Minibinder design against a bacterial putative pre-16S rRNA nuclease

Target sequence: MKYLGIDYGTKRIGLAIGDDMTKLALPLTTLTSQSEKDALAAITRIIMEEHIGKAVVGKPTTKEGKFRSITKHAETFCKKLYLHAGIQVVFFDERLTSKAADALIRERSQQGAGRDELAAMVILQNYLDWQLNTGV

Starting binder: DRAAEKLRRNLEKLAEEVQELMKKAKTVNELRKIAKSFQREFLKQVLKPYEKTDEDDEEEDKEIREIARKHFREMDELFREAIRKLQ

Backbone model:
């Protein structure tokens, strides 16, 4: 099965790809300056072209009120993506992983413009590692 | 001299080192461990701060991302081929 990792944001969306053969995530692209409708169409096209069987969307990790709004947008995005593409969409909470070494890499990737695909790669890699460790 | 040129040379060197390790791997699990090590070193190289001139920042960032994507995809295909040979 092939997987699409998604770092959701309202202005930029990072994309990564991986599969069950290597269990390795790699960066794909960043979508910028798009309406939600255009983003859903672009991601659906990628899903069809790459034969993606499952999408993994990172759950924002925060308790602040403004981050609750982005979490709600990401949840709505997941539901719309499922309806548009017809594949399973996982809303993955990275707190389910004990990746202390990866925390520094995620922090650095979030600071640079055009680095959203690296954040998506980290999200997807954490999911693939979690699957492998738990047998899910 | 340029950040993109430095990255390309460093990733080519990393690819050579990783390919030598791959020749010694006898199981899919060993290949996956090597692939994870490659990913970590790849990220260190891509996230390195590089000196850039102001007029080249946006264009060189695009070139850096293209170099990174190309090299990662090339190594991913080599890992896939090696796994297929063991299965």
């Amino acid at each position: 099965m092939k997987y699409l990792g998604i770092d959701y944001g309202t202005k930029r969306i990072g994309l990564a790809i991986g599969d069950d053969m290597t269990k390795l995530a790699l960066p794909l692209t960043t979508l910028t300056s798009q309406s939600e409708k255009d983003a859903l169409a672009a991601i659906t096209r990628i899903i069809m072209e790459e034969h993606i069987g499952k999408a993994v969307v990172g759950k924002p990790t925060t308790k602040e009120g403004k981050f609750r709004s982005i979490t709600k947008h990401a949840e709505t995005f997941c539901k719309k993506l499922y309806l548009h593409a017809g594949i399973q969409v996982v809303f993955f909470d990275e707190r389910l992983t004990s990746k202390a070494a990866d925390a520094l890499i995620r922090e650095r990737s979030q600071q640079g413009a055009g680095r959203d695909e690296l954040a998506a790669m980290v999200i997807l890699q954490n999911y693939l590692d979690w699957q492998l460790n738990t047998g899910v | 001299d340029r950040a993109a040129e430095k990255l390309r040379r460093n990733l080519e060197k990393l690819a050579e080192e990783v390919q030598e390790l791959m020749k010694k791997a006898k199981t899919v699990n060993e290949l996956r461990k090597i692939a994870k090590s490659f990913q970590r070193e790849f990220l260190k190289q891509v996230l390195k701060p590089y000196e850039k001139t102001d007029e080249d920042d946006e264009e060189e960032d695009k070139e850096i991302r293209e170099i990174a994507r190309k090299h990662f995809r090339e190594m991913d295909e080599l890992f896939r081929e090696a796994i297929r040979k063991l299965q």

Nothing here is measured in a lab: both the structures and the effects of changes are computed predictions.

1. Q39Y/V46T/R73K. The binder's Gln39 lies against target Leu24, Met121 and Gln125, hydrogen-bonding to Gln125 and the Ala25 backbone, while binder Val46 and Arg73 only graze the target. The result is a large predicted loss, so the starting binder remains the working design. Tyr39 still meets target Met121 and Gln125 but makes neither hydrogen bond. A tyrosine probably cannot stand in for the amide here, although the other changes may contribute.

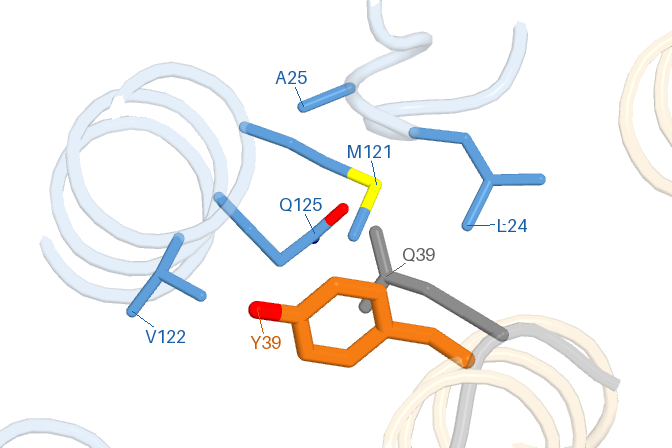
Q39Y, with the old side chain gray, the new one orange, and target Leu24, Ala25, Met121, Val122 and Gln125 blue. Throughout, dashed lines are the polar contacts of just the one model drawn; the text follows the consensus of the predictions, so the two can differ.

2. K36R/K65R is not the direction of this step's swaps, which are K36R/R65K/A68Q. Binder Lys36 forms a salt bridge with target Asp129, close to the like-charged target Lys99; Arg65 touches target Gly114, and Ala68 has no steady partner. The step is predicted to improve binding, and all three changes enter the working design. Arg36 keeps the bridge and adds target Gln125, Lys65 stays on Gly114, and Gln68 reaches target Leu118, as binder Phe42 and Val46 now do. Fuller coverage of Leu118 and Gln125 may explain the gain, but no change is isolated.

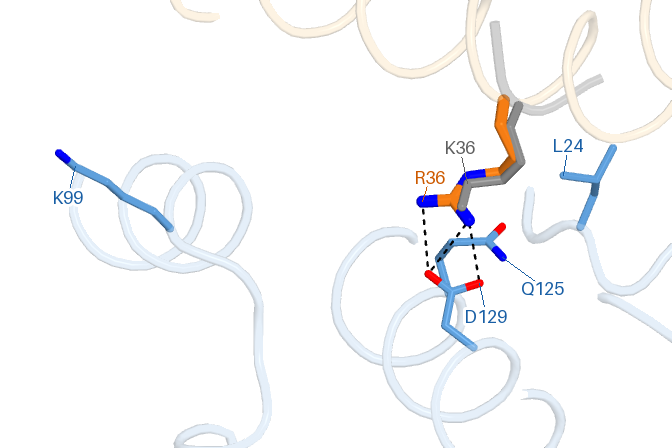
K36R with target Leu24, Lys99, Gln125 and Asp129.

3. Y50P/D61N/R80Y. Binder Tyr50 and Asp61 sit at the fringe of the interface, whereas Arg80 pairs with target Asp19 and rests on Met21 and Thr22. The variant comes out far behind in the prediction and is dropped. The binder shifts, and Tyr80 keeps the packing without the salt bridge. Binder Asp76 now lies near target Asp19, so uncompensated negative charge is one plausible cause.

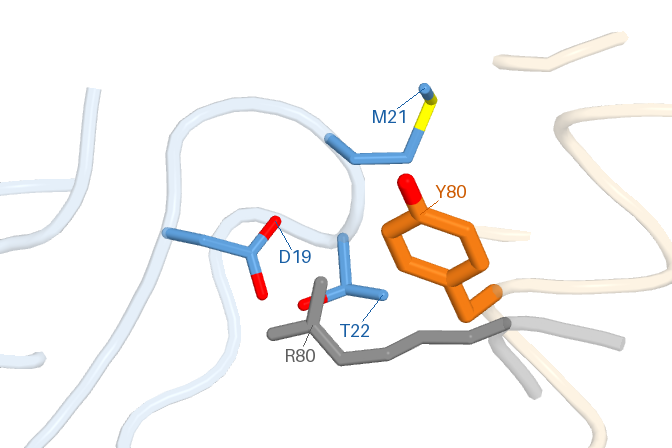
R80Y with target Asp19, Met21 and Thr22.

4. F42M/I64L/R69K. In the binder, Phe42 touches target Leu118, Ile64 has no stable contact, and Arg69 forms a salt bridge with target Glu117. The set is predicted to be tolerated, without a gain, and the working design stays as it is. Met42 leaves Leu118 and Lys69 merely brushes target Leu28. Both old contacts seem dispensable here, perhaps because binder Phe72 picks up Leu118.

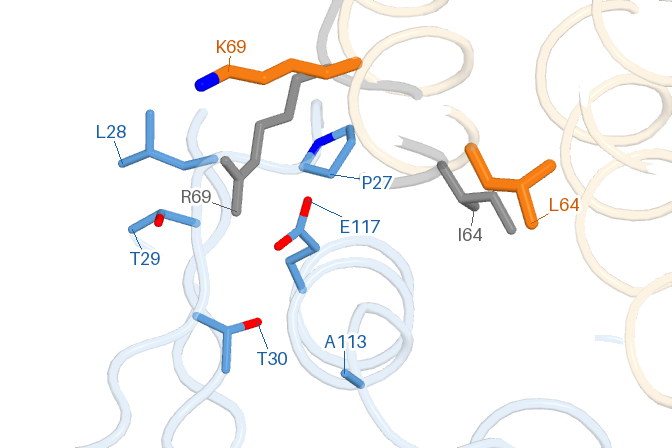
R69K and I64L with target Pro27, Leu28, Thr29, Thr30, Ala113 and Glu117.

5. L43Y/I83E. Binder Leu43 sits against target Met121 and Val122, and Ile83 against target Met21 and Thr22. By the model, this variant is far less likely to bind, and it is discarded. It cannot be placed reliably on the target, so its contacts are unknown. A larger, hydroxyl-bearing ring and a charged carboxylate could each disturb a largely nonpolar contact.

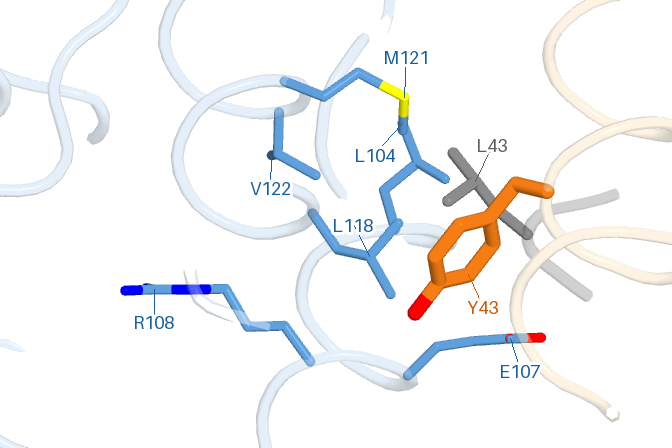
L43Y with target Leu104, Glu107, Arg108, Leu118, Met121 and Val122.

6. L47F/E55A. Binder Leu47 touches target Leu104 and Arg115, while Glu55, in a binder loop, makes no lasting contact. The pair is predicted to impair binding and is not kept. Phe47 retains both partners and adds target Arg108 and Leu118, and binder Arg32 and Arg69 gain hydrogen bonds to the target backbone. These contacts do not explain the loss.

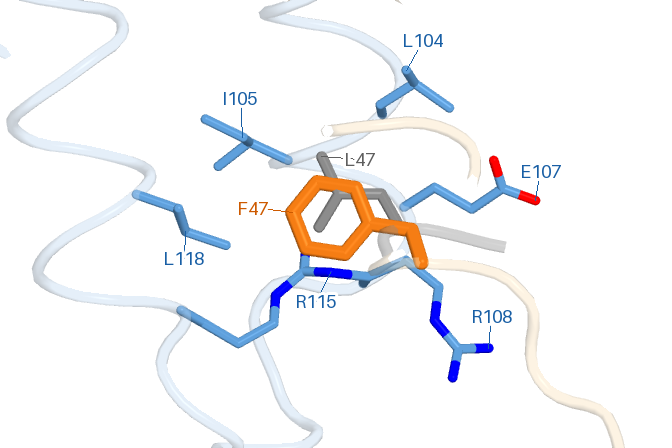
L47F with target Leu104, Ile105, Glu107, Arg108, Arg115 and Leu118.

7. A35L/R36L/D76N. Binder Ala35 lies on target Leu24, Arg36 meets target Gln125 and pairs with Asp129, and Asp76 touches target Leu26. The combination is predicted to be severely damaging and is set aside. No dependable arrangement of the complex emerges. Leucine at binder position 36 cannot form the salt bridge, and at 35 it may crowd a spot that fits alanine, but the causes cannot be separated.

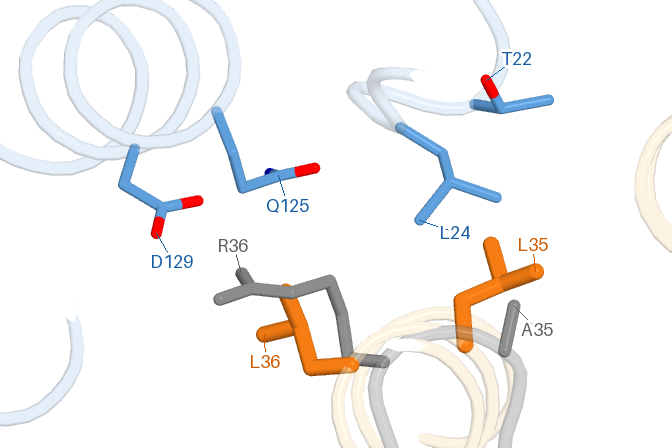
R36L and A35L with target Thr22, Leu24, Gln125 and Asp129.

8. F72V/R80K. On the binder's third helix, Phe72 covers target Leu26, Pro27 and Met121, and Arg80 engages target Asp19, Met21 and Thr22. A large predicted loss follows, leaving the working design unchanged. Lys80 preserves the salt bridge and the packing, but Val72 falls short of Met121, and binder Phe79 loses target Leu24. Reduced hydrophobic cover from the smaller side chain at 72 seems the likelier cause, though it is not tested alone.

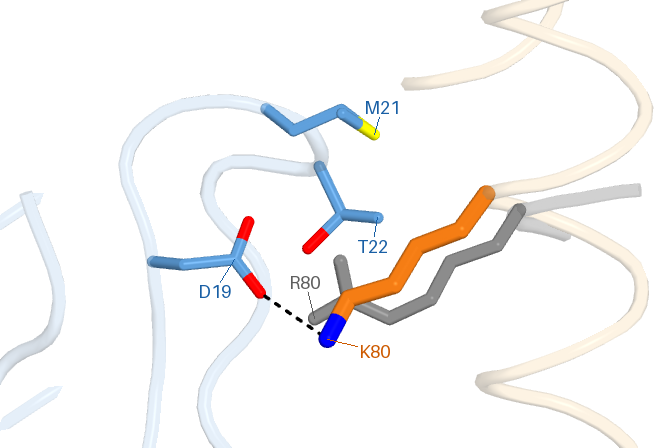
R80K with target Asp19, Met21 and Thr22.

9. D61M/K65H. Both binder positions face a target loop, where Asp61 skims Ala113 and Lys65 leans on Gly114. The variant comes out behind in the prediction and is not carried forward. Met61 finds no steady partner, and His65 hardly reaches Gly114. A looser hold on this loop may be responsible, along with the lost contact between binder Phe42 and target Leu118.

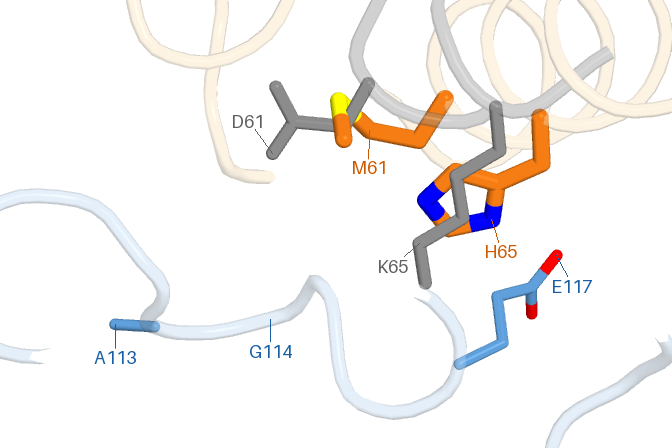
K65H and D61M with target Ala113, Gly114 and Glu117.

10. A35M/L43W/R69T. Binder Ala35 contacts target Leu24, Leu43 contacts target Met121 and Val122, and Arg69 pairs with target Glu117. The model makes this variant less likely to bind, and it is dropped. Trp43 spreads over target Pro27, Ile105, Leu118 and Met121, but the binder moves, Met35 only grazes Leu24, and Thr69 has no stable contact. The added bulk may push the second helix out of its seat.

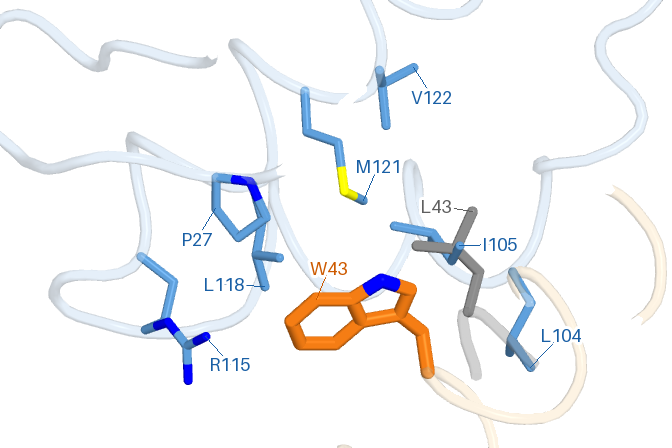
L43W with target Pro27, Ile105, Leu118, Met121, Val122 and nearby residues.

11. K48A/Y50Q/D76V. Binder Lys48 and Tyr50 lightly touch target Arg115, Tyr50 also brushes target Gln111, and Asp76 rests on target Leu26. The outcome is a predicted loss, and none of the changes is kept. Ala48 and Gln50 lose their faint contacts, Val76 leaves Leu26, and the binder settles differently. Valine may suit the partly polar patch near target Thr22 poorly, though the fringe changes could also matter.

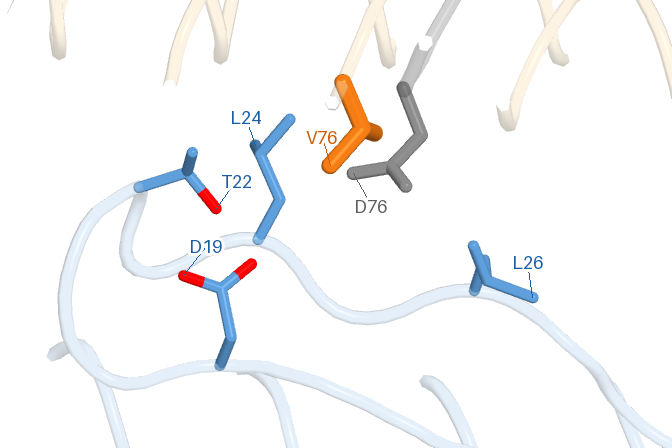
D76V with target Asp19, Thr22, Leu24 and Leu26.

12. D76E/F79W. Binder Asp76 touches target Leu26, and Phe79, a helical turn away, lies over target Thr22 and Leu24. The pair is predicted to impair binding greatly and is discarded. Glu76 keeps Leu26 but brings its charge close to target Asp19, while Trp79 retains only a glancing contact with Thr22. Charge repulsion and a poorly fitting larger ring are both plausible reasons.

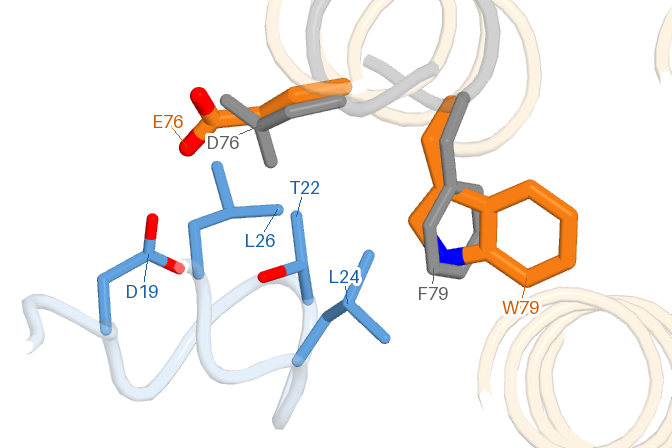
D76E and F79W with target Asp19, Thr22, Leu24 and Leu26.

13. R32V/Q39F/V46I. These binder residues all make hydrogen bonds: Arg32 to the target Thr22 backbone, Gln39 to target Gln125 and the Ala25 backbone, and Val46, through its own backbone, to target Arg115. The variant falls far behind in the prediction and is not adopted. The model finds no convincing placement for it. The side chains of Val32 and Phe39 cannot supply the old hydrogen bonds, which probably help position the second helix, consistent with step 1.

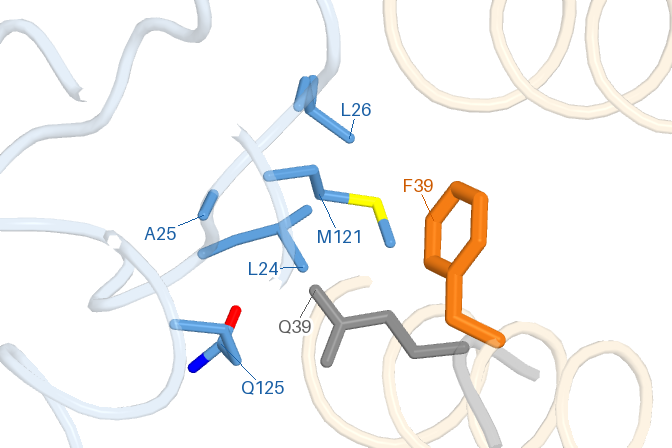
Q39F with target Leu24, Ala25, Leu26, Met121 and Gln125.

14. L31V/L47F. Binder Leu31 has no steady contact with the target, and Leu47 lies against target Leu104 and Arg115. The pair is predicted to be advantageous, and both changes join the working design. Phe47 now rests on target Arg108 and Ala113. Val31 stays off the target, but its neighbour Arg32 trades a hydrogen bond to the target Thr22 backbone for bonds to those of Asp20 and Met21. Since L47F is also part of the loss in step 6, the accompanying change seems to matter, and Val31 may subtly alter how the helix sits.

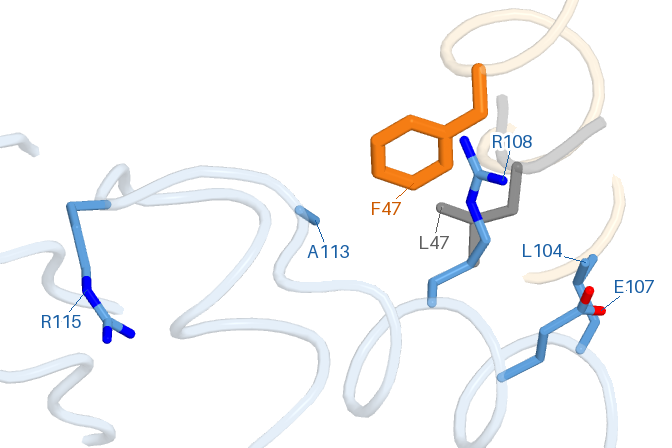
L47F with target Leu104, Glu107, Arg108, Ala113 and Arg115.

15. R32L/D76V. Binder Arg32 bonds to the backbone of target Asp20 and Met21 and lies along Thr22 and Lys23; binder Asp76 hydrogen-bonds to Thr22 and touches Leu26. The predicted loss is large, and the working design stands. Leu32 touches only Thr22, Val76 makes marginal contacts, and the binder shifts, breaking Arg69's salt bridge with target Glu117. This target loop appears to need hydrogen-bonding partners, which aliphatic side chains cannot provide.

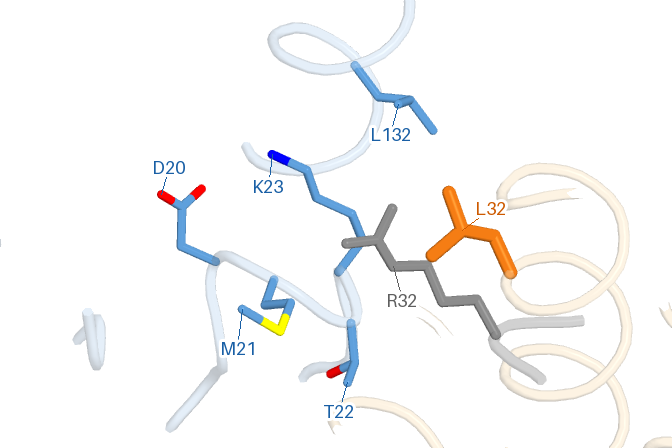
R32L with target Asp20, Met21, Thr22, Lys23 and Leu132.

16. I34L/R84E. Neither Ile34 nor Arg84 of the binder touches the target consistently. By the model, the variant is much less likely to bind, and it is dropped. Glu84 gains a contact with target Met21, while binder Asp76 ends up near target Asp19. Swapping a positive charge for a negative one beside this acidic stretch may be unfavorable, although Leu34 could also disturb the binder's own packing.

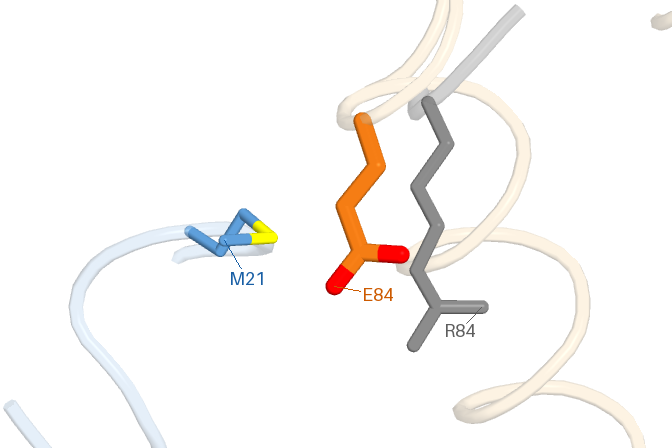
R84E with target Met21.

The best design overall comes from step 14. It carries L31V/K36R/L47F/R65K/A68Q, has a confidently modelled interface, and comes out far ahead of the starting binder in the prediction.

Final binder: DRAAEKLRRNLEKLAEEVQELMKKAKTVNEVRKIARSFQREFLKQVFKPYEKTDEDDEEEDKEIKEIQRKHFREMDELFREAIRKLQ

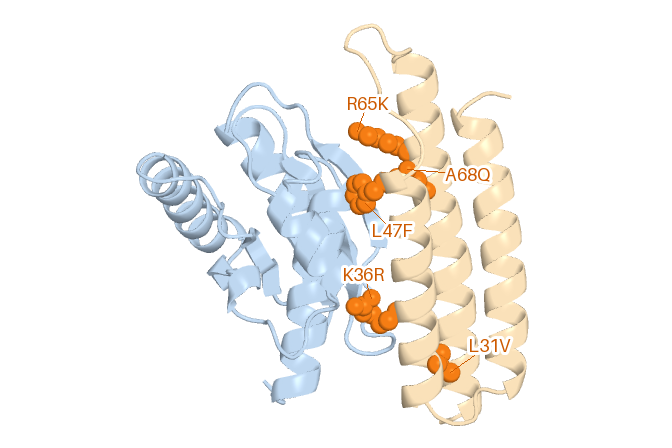
The whole final complex, with the target pale blue, the binder pale orange, and side chains that differ from the start as orange spheres.

Because changes always come in groups, the preferences of single positions are inferences. On the binder's second helix, the predictions favor polar anchors: Arg32 for the backbone of target Asp20 and Met21, Arg36 for target Asp129 and Gln125, and Gln39 for target Ala25 and Gln125. Alongside them, they favor a small Ala35 against target Leu24 and a medium-sized Leu43 against target Ile105 and Met121. Binder Phe42 and Gln68 cover target Leu118, while the value of Phe47 depends on context.

On the third helix, the predictions favor Phe72 over target Leu26, Pro27 and Met121, Phe79 on target Leu24, and Ile83 on target Met21 and Thr22. A short, polar Asp76 suits target Thr22, and a positive Arg80 suits target Asp19. Binder positions 42 and 69 look more forgiving, accepting methionine and lysine together. The predictions disfavor hydrophobic replacements for the polar anchors, extra bulk at binder positions 35, 43 or 79, a small side chain at 72, and more negative charge near target Asp19.